User: The target is a PRC-barrel domain-containing protein from Gammaproteobacteria: MLKHIEDTLNKSCLIGLTYYAVQGDELKQNILAGRVVKVDNEIGITVELTTNDKNTGAHFILPTDLSCWFNAPKGEFHTSQKGVKIINPDYLVTWDIFQTKEQTAKEQGKGAITKSSPEDSEQQWWQWRPRTQPPNVG
The starting minibinder is: NSPREQRIIEFAREELKKYVGDPKLIELLVEEMVNAQFWLLAKIYDEPDPEKRKRLFKKFLETILEGLQ

Computed backbone of the complex, before any changes:
Amino acid sequence: MLKHIEDTLNKSCLIGLTYYAVQGDELKQNILAGRVVKVDNEIGITVELTTNDKNTGAHFILPTDLSCWFNAPKGEFHTSQKGVKIINPDYLVTWDIFQTKEQTAKEQGKGAITKSSPEDSEQQWWQWRPRTQPPNVG
Amino acid sequence: NSPREQRIIEFAREELKKYVGDPKLIELLVEEMVNAQFWLLAKIYDEPDPEKRKRLFKKFLETILEGLQ
């Protein structure tokens, strides 16, 4: 459906973020809503969030992969922020976000300490994977 | 917060000093960048080409500044 990130401009969306632990367990979900206000191939798709406050984080940037954008069914959708909802968004956008520990090449060499350096062993990466299966209103 | 996350935040703070003189505004912009998308800031921090890293940081900053209008 969407071919270019420019096609998302001014479209409204409900954003579903599901976070997973290193072991694969689901940690939490965060549901945001907003409207696309800017697109850039190097920065991402910038969404101005629907929120009931003016704090930092009013803008949220999505990666440019459009494979997880699906036409939304009509209806009222609630976000994770109490009292904040979106009615008839244009799209549903779903990302799976995996907590990973990035290992250095030295650890792959087996000669690394079983306990990596504190900096390396405490590093966590969040790997974003688009959920390409259409959402099911089940 | 992890030591790597703190290094990335310090990187952002130091880069912002090149554009912004007010320490309070620097802290606000750091928080805005982190809340907008930390992985993007981390990607920029990890960019090995210093000229590309500087260009991407400026684009991210411009995006953040536009949202504060």
């Amino acid at each position: 459906m969407l071919k270019h990130i420019e096609d998302t401009l001014n479209k409204s969306c409900l954003i579903g973020l599901t976070y997973y632990a290193v072991q694969g367990d689901e940690l939490k979900q965060n549901i945001l809503a907003g409207r696309v206000v800017k697109v850039d191939n190097e920065i991402g798709i910038t969404v101005e969030l629907t929120t009931n406050d003016k704090n930092t984080g009013a803008h949220f940037i999505l990666p440019t992969d459009l494979s997880c954008w699906f036409n939304a069914p009509k209806g009222e959708f609630h976000t994770s922020q109490k009292g904040v909802k979106i009615i008839n968004p244009d799209y549903l956008v779903t990302w799976d976000i995996f907590q990973t520990k990035e290992q250095t090449a030295k650890e792959q060499g087996k000669g690394a300490i079983t306990k990596s350096s504190p900096e390396d062993s405490e590093q966590q990466w969040w790997q974003w994977r688009p959920r390409t299966q259409p959402p099911n209103v089940g | 917060n992890s030591p790597r996350e703190q290094r990335i935040i310090e990187f952002a703070r130091e880069e912002l000093k090149k554009y912004v003189g007010d320490p309070k505004l620097i802290e606000l912009l750091v928080e805005e960048m982190v809340n907008a998308q930390f992985w993007l800031l981390a990607k920029i921090y990890d960019e090995p080409d210093p000229e590309k890293r500087k260009r991407l940081f400026k684009k991210f900053l411009e995006t953040i500044l536009e949202g504060l209008q």
How does it sit?

Advisor: All structures and binding effects here are computed predictions, not measurements. The binder's helix 4 lies against target strands, with F60 on target I61 and T63 against target K38 and T46. Its R55, K59 and E66 form salt bridges with target E42, D40 and K38. Binder A36 and Q37 hydrogen-bond to the backbone of target I61, while W39 in helix 3 rests on target P63 and W128.

User: Does the Q37E mutant represent an improvement in binding?

Advisor: No, predicted binding is neither better nor worse. This loop glutamine donates a hydrogen bond to the target's I61 backbone, which glutamate cannot do. E37 keeps the contact with target W128 and adds target F60, while binder W39 reaches target L62, perhaps compensating.

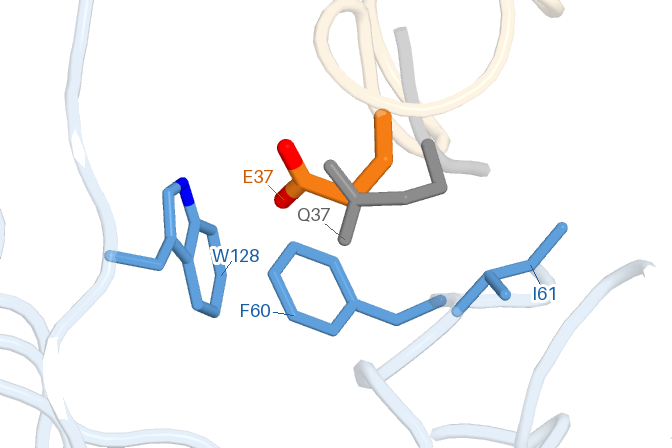
Q37E beside target F60, I61 and W128, with the old side chain gray, the new one orange and target residues blue. Here and below, any dashes link polar atoms that lie close in one sampled model; the text follows the consensus of the predictions, so the two can differ.

User: Can you tell me whether T63I improves or worsens binding?

Advisor: It improves predicted binding. Threonine hydrogen-bonds to target K38 and touches T46. Isoleucine gives up that bond but, in a shifted pose, nestles among target K38, I43, T46, H59 and I61, with a backbone hydrogen bond to H59. A branched hydrocarbon probably suits this largely nonpolar hollow better than a hydroxyl. The mutant becomes the working design.

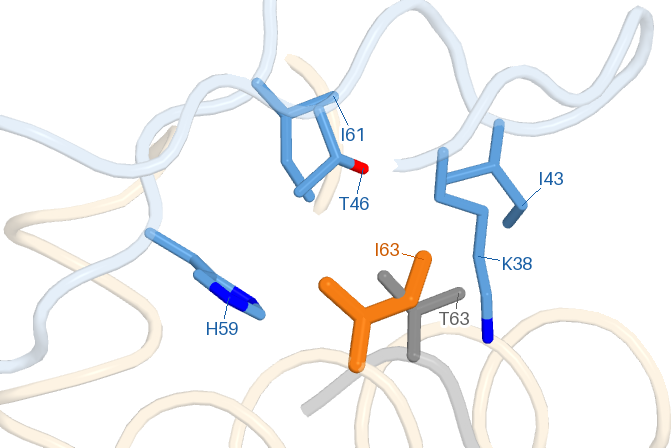
T63I with target K38, I43, T46, H59 and I61.

User: Will E5V let the binder engage the target more strongly?

Advisor: No, about as strongly in the model. Neither glutamate nor valine makes lasting target contact from this helix 1 position, so E5 stays.

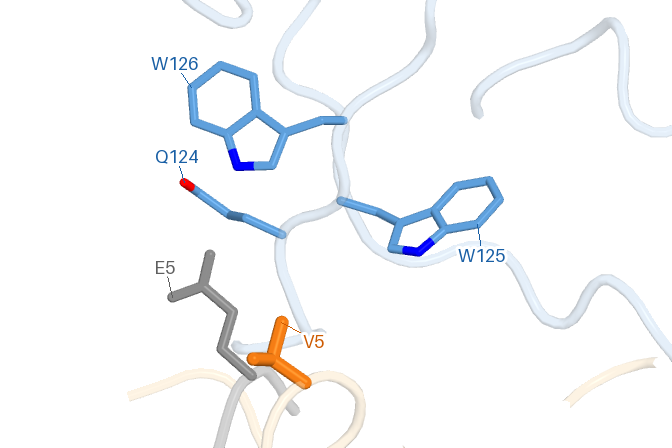
E5V with target Q124, W125 and W126.

User: Is I63Y an improvement?

Advisor: No, a predicted regression. Tyrosine retains target K38, I43 and the backbone bond to H59, and adds a hydrogen bond to target D40. However, it loses the packing against target T46, H59 and I61. The long, flat ring seems to fit the hollow poorly, so I63 stays.

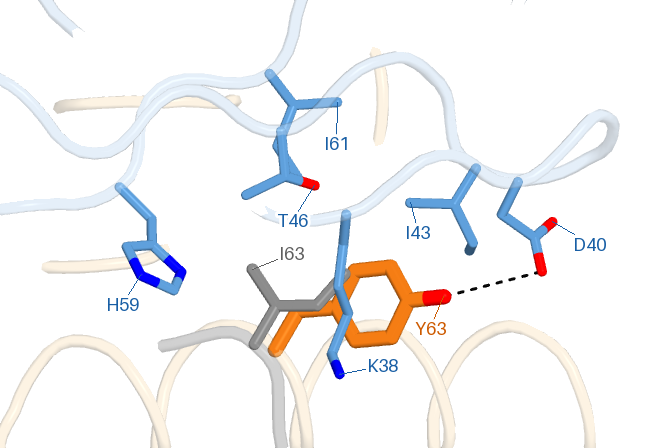
I63Y with target K38, D40, I43, T46, H59 and I61.

User: Does E32M improve or worsen binding?

Advisor: Neither; it looks neutral in the prediction. In the working design, E32 in helix 2 has no stable target contact. The pose moves, but methionine only grazes target G57, apparently burying too little surface to matter.

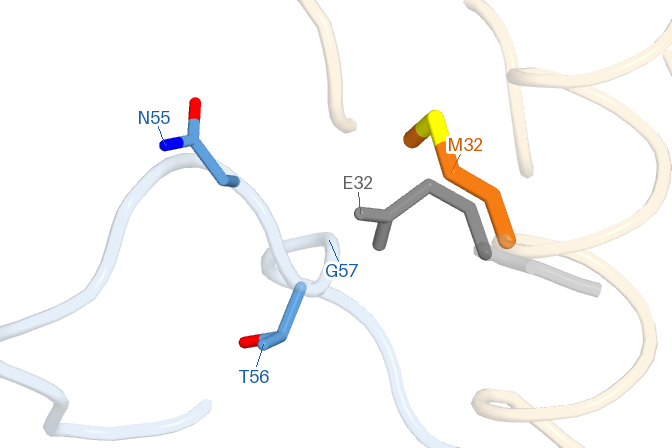
E32M with target N55, T56 and G57.

User: Will the binder's F60M mutation let it engage more strongly?

Advisor: Yes, more strongly, as modelled. Phenylalanine leans on target I61, whereas methionine just brushes target I43, and the binder repositions. Binder Q37 gains a hydrogen bond to the target's H59 backbone and contact with target F60, and binder W39 bonds to the target's I61 backbone. In exchange, binder A36, Q37 and I63 lose contacts with target I61, W128 and H59, respectively.

Methionine touches so little that the benefit is probably indirect, with a slimmer, flexible side chain letting its neighbors settle. F60M joins the working design.

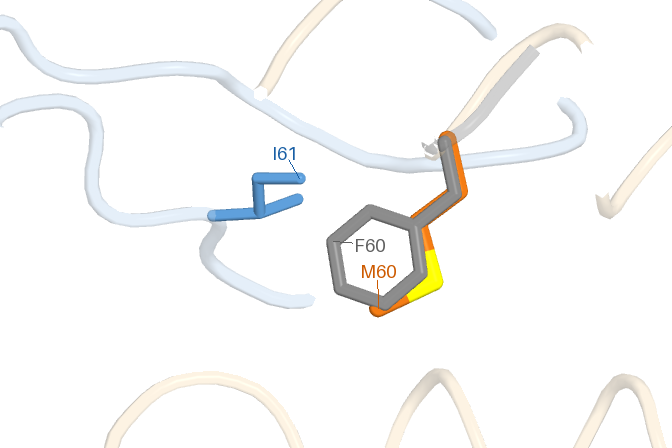
Binder F60M with target I61.

User: Does E10A represent an improvement?

Advisor: No, modelled binding is no better or worse. Neither residue at this helix 1 position engages the target. Binder I63 regains target H59 while binder Q37 loses its bond to that residue, and the working design is unchanged.

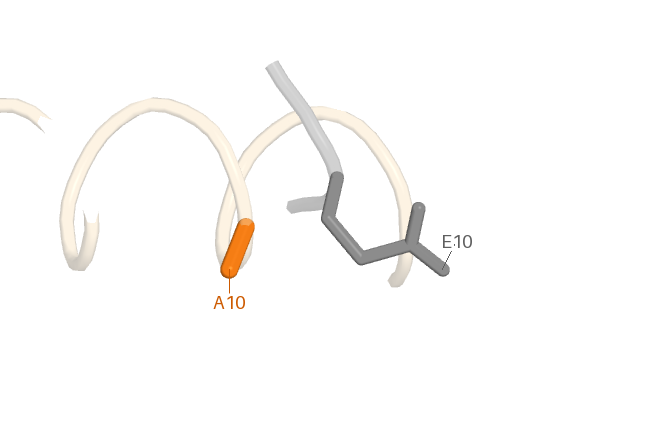
E10A, with no target residue near enough to draw.

User: Can you tell me whether E66Y improves or worsens binding?

Advisor: It worsens predicted binding greatly. E66 in helix 4 forms a salt bridge with target K38, and uncharged tyrosine rests on target H59 instead. Binder F38 gains target W125, but binder Q37 loses target F60 and its bond to the I61 backbone. The charge pair probably anchors this end of the helix, so E66 stays.

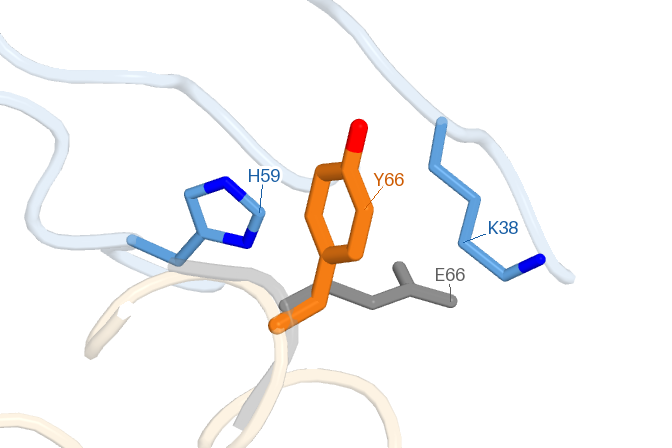
E66Y with target K38 and H59.

User: Will Q37G let the binder engage more strongly?

Advisor: Yes, the prediction is stronger binding. Glutamine bonds to the backbone of target H59 and I61 and lies against target F60 and I61, while glycine holds no lasting contact. Yet the pose shifts, restoring the backbone-to-backbone bond between binder A36 and target I61. Binder M60 also settles onto target I61, and binder E5 onto target W125.

Glycine may give the loop room and flexibility that neither glutamine nor glutamate allows. Q37G is carried forward.

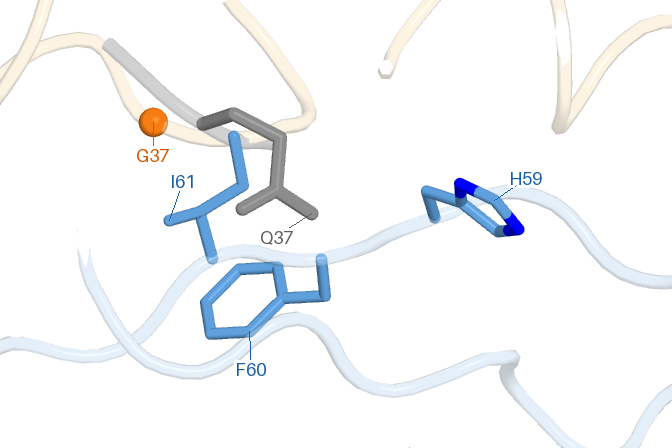
Q37G with target H59, F60 and I61.

User: Is the E5D mutant an improvement?

Advisor: No, predicted binding holds level. Binder E5 now lies against target W125, and the shorter aspartate keeps both that contact and the charge, despite a change in pose. E5 stays.

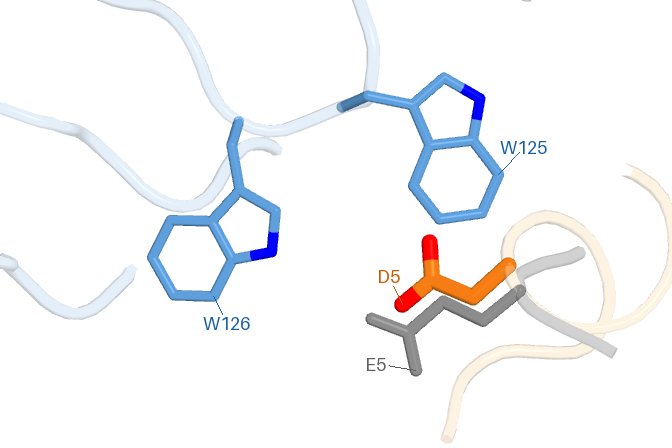
E5D with target W125 and W126.

User: Does D46N improve or worsen binding?

Advisor: Neither, according to the model. This helix 3 residue has no persistent target contact as either acid or amide, so its charge seems unimportant to the interface.

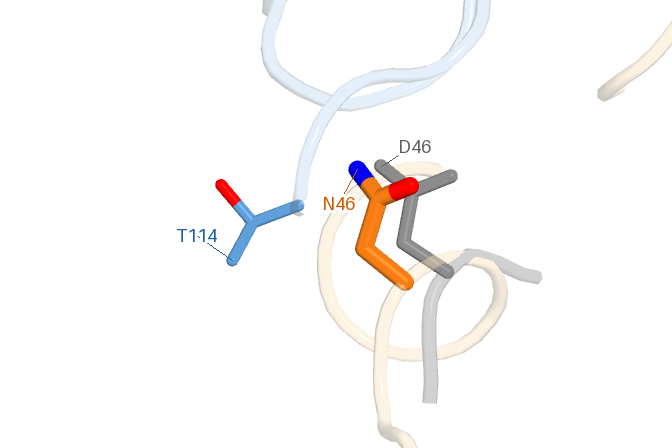
D46N with target T114.

User: Will R7A make the binder engage more strongly?

Advisor: No, it is expected to bind about as strongly. Neither arginine nor alanine holds onto the target from this spot in helix 1. Binder A42 picks up target W125 without evident benefit.

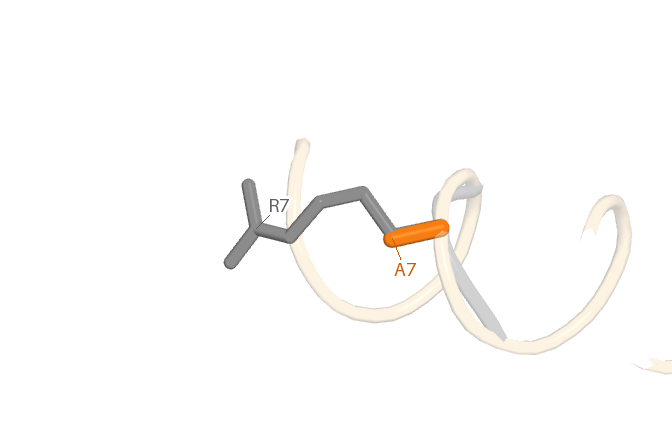
R7A, with the old binder overlaid on the new pose and no target residue near enough to draw.

User: Does K52N represent an improvement?

Advisor: No, computed binding is neither better nor worse. This helix 4 lysine only skims target E42, so asparagine sacrifices little by losing touch. Binder E5 gains a hydrogen bond to target W126, but the working design stands.

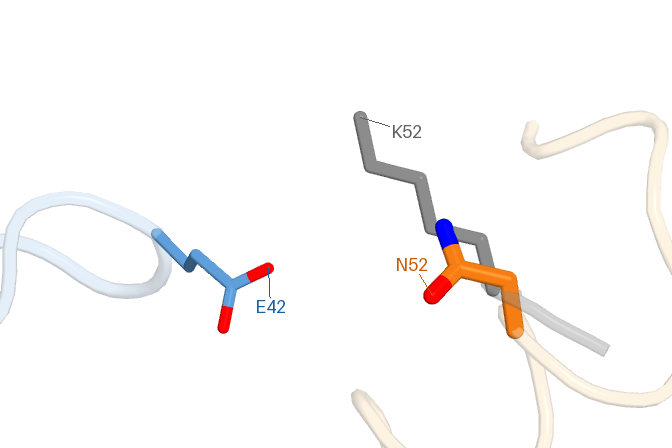
K52N with target E42.

User: Can you tell me whether N35K improves or worsens binding?

Advisor: Neither; it is predicted to be neutral. Asparagine and lysine at this helix 2 position both just graze target F60, and the added charge finds no partner.

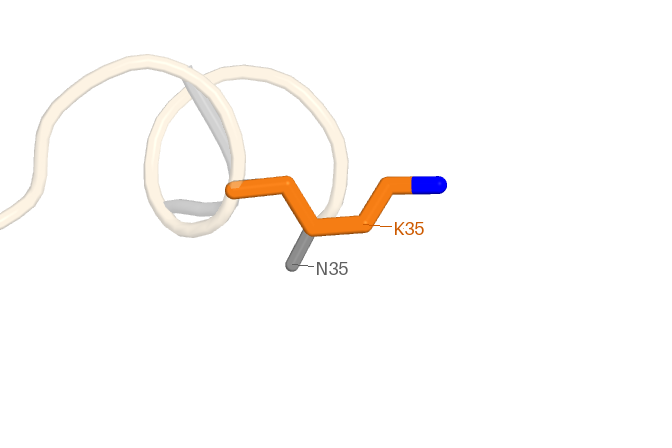
N35K, with no target residue near enough to draw.

User: Will R7L let the binder engage more strongly?

Advisor: No, about as strongly in the prediction. Like alanine, leucine finds no lasting target contact here. The bond from binder E5 to target W126 appears again, with no evident gain, and R7 stays.

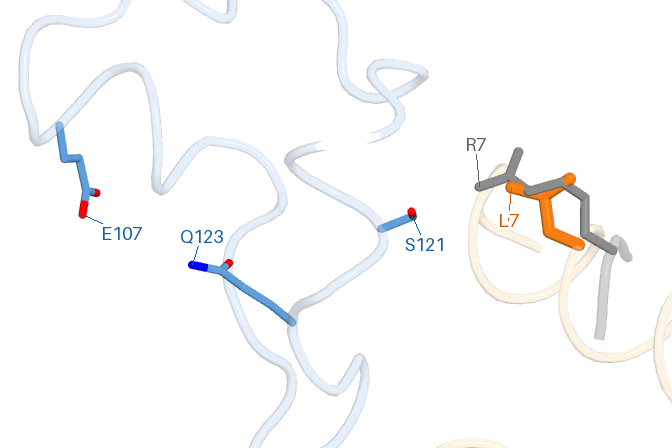
R7L with target E107, S121 and Q123.

User: Is Y19E an improvement?

Advisor: No, expected binding is much the same. Swapping a ring for an acid is a big chemical change, but neither engages the target from this part of helix 1.

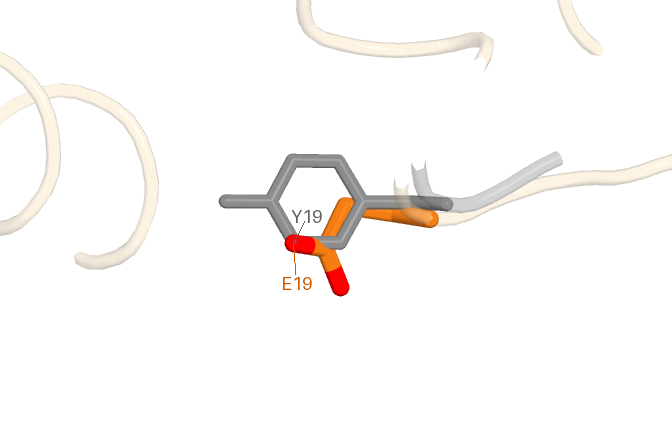
Y19E, with no target residue near enough to draw.

User: Does F11I improve or worsen binding?

Advisor: Neither, as modelled. One hydrophobic residue replaces another in helix 1, and neither keeps contact with the target. F11 stays.

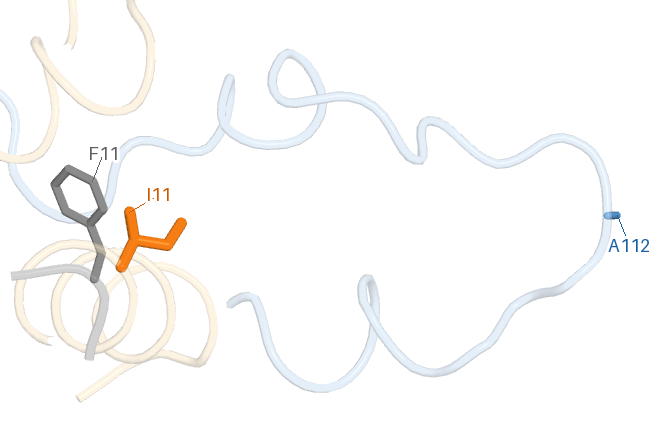
F11I with target A112.

User: Will R4Y let the binder engage more strongly?

Advisor: No, predicted strength is about the same. This helix 1 arginine lies on target W125, and tyrosine covers both W125 and Q123. As the pose shifts, binder S2 meets target Q124, and binder E5 trades packing on target W125 for a hydrogen bond to W126. These exchanges seem to balance, so R4 stays.

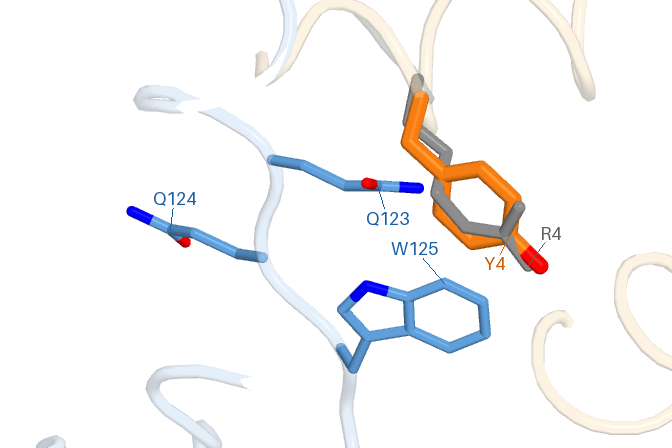
R4Y with target Q123, Q124 and W125.

User: Which design comes out best overall?

Advisor: The one carrying T63I, F60M and Q37G, which has a confidently modelled interface and is predicted to bind far better than the start.
Its sequence is: NSPREQRIIEFAREELKKYVGDPKLIELLVEEMVNAGFWLLAKIYDEPDPEKRKRLFKKMLEIILEGLQ

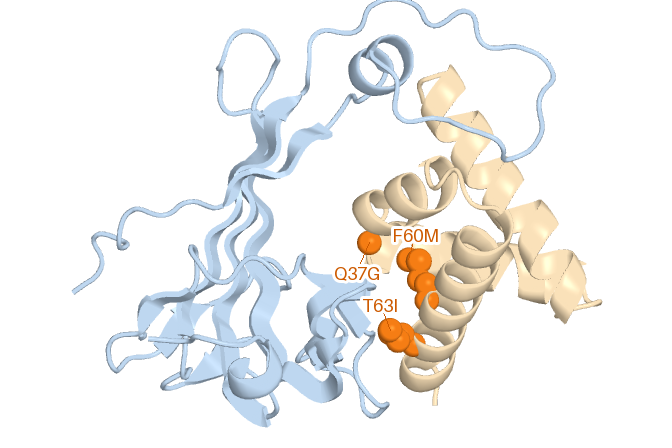
The final complex, with the target pale blue, the binder pale orange and side chains that differ from the start as orange spheres.

User: What does this target want from a binder?

Advisor: The predictions favor a nonpolar center around target I43 and I61, covered by binder W39, L40, L56, M60 and I63. Position 63 does better with branched, aliphatic isoleucine than with polar threonine or bulky tyrosine. Flexible methionine is preferred to phenylalanine at binder position 60, and glycine to glutamine at 37, in a pose where binder A36 and W39 hydrogen-bond to the target's I61 backbone.

Around that center, the models pair opposite charges. Binder E66 meets target K38, while binder R55 and K59 meet target E42, with K59 also reaching D40. Binder W39 extends over target L62, P63 and W128, and binder R4, E5 and F38 lie against target W125. Of these charged and aromatic partners, only E66, R4 and E5 are tested by mutation, and only E66 proves sensitive.

The predictions argue against tyrosine at 63 and especially against trading the acid at 66 for tyrosine. They show no gain from the mutations in helix 1 or at positions that scarcely reach the target.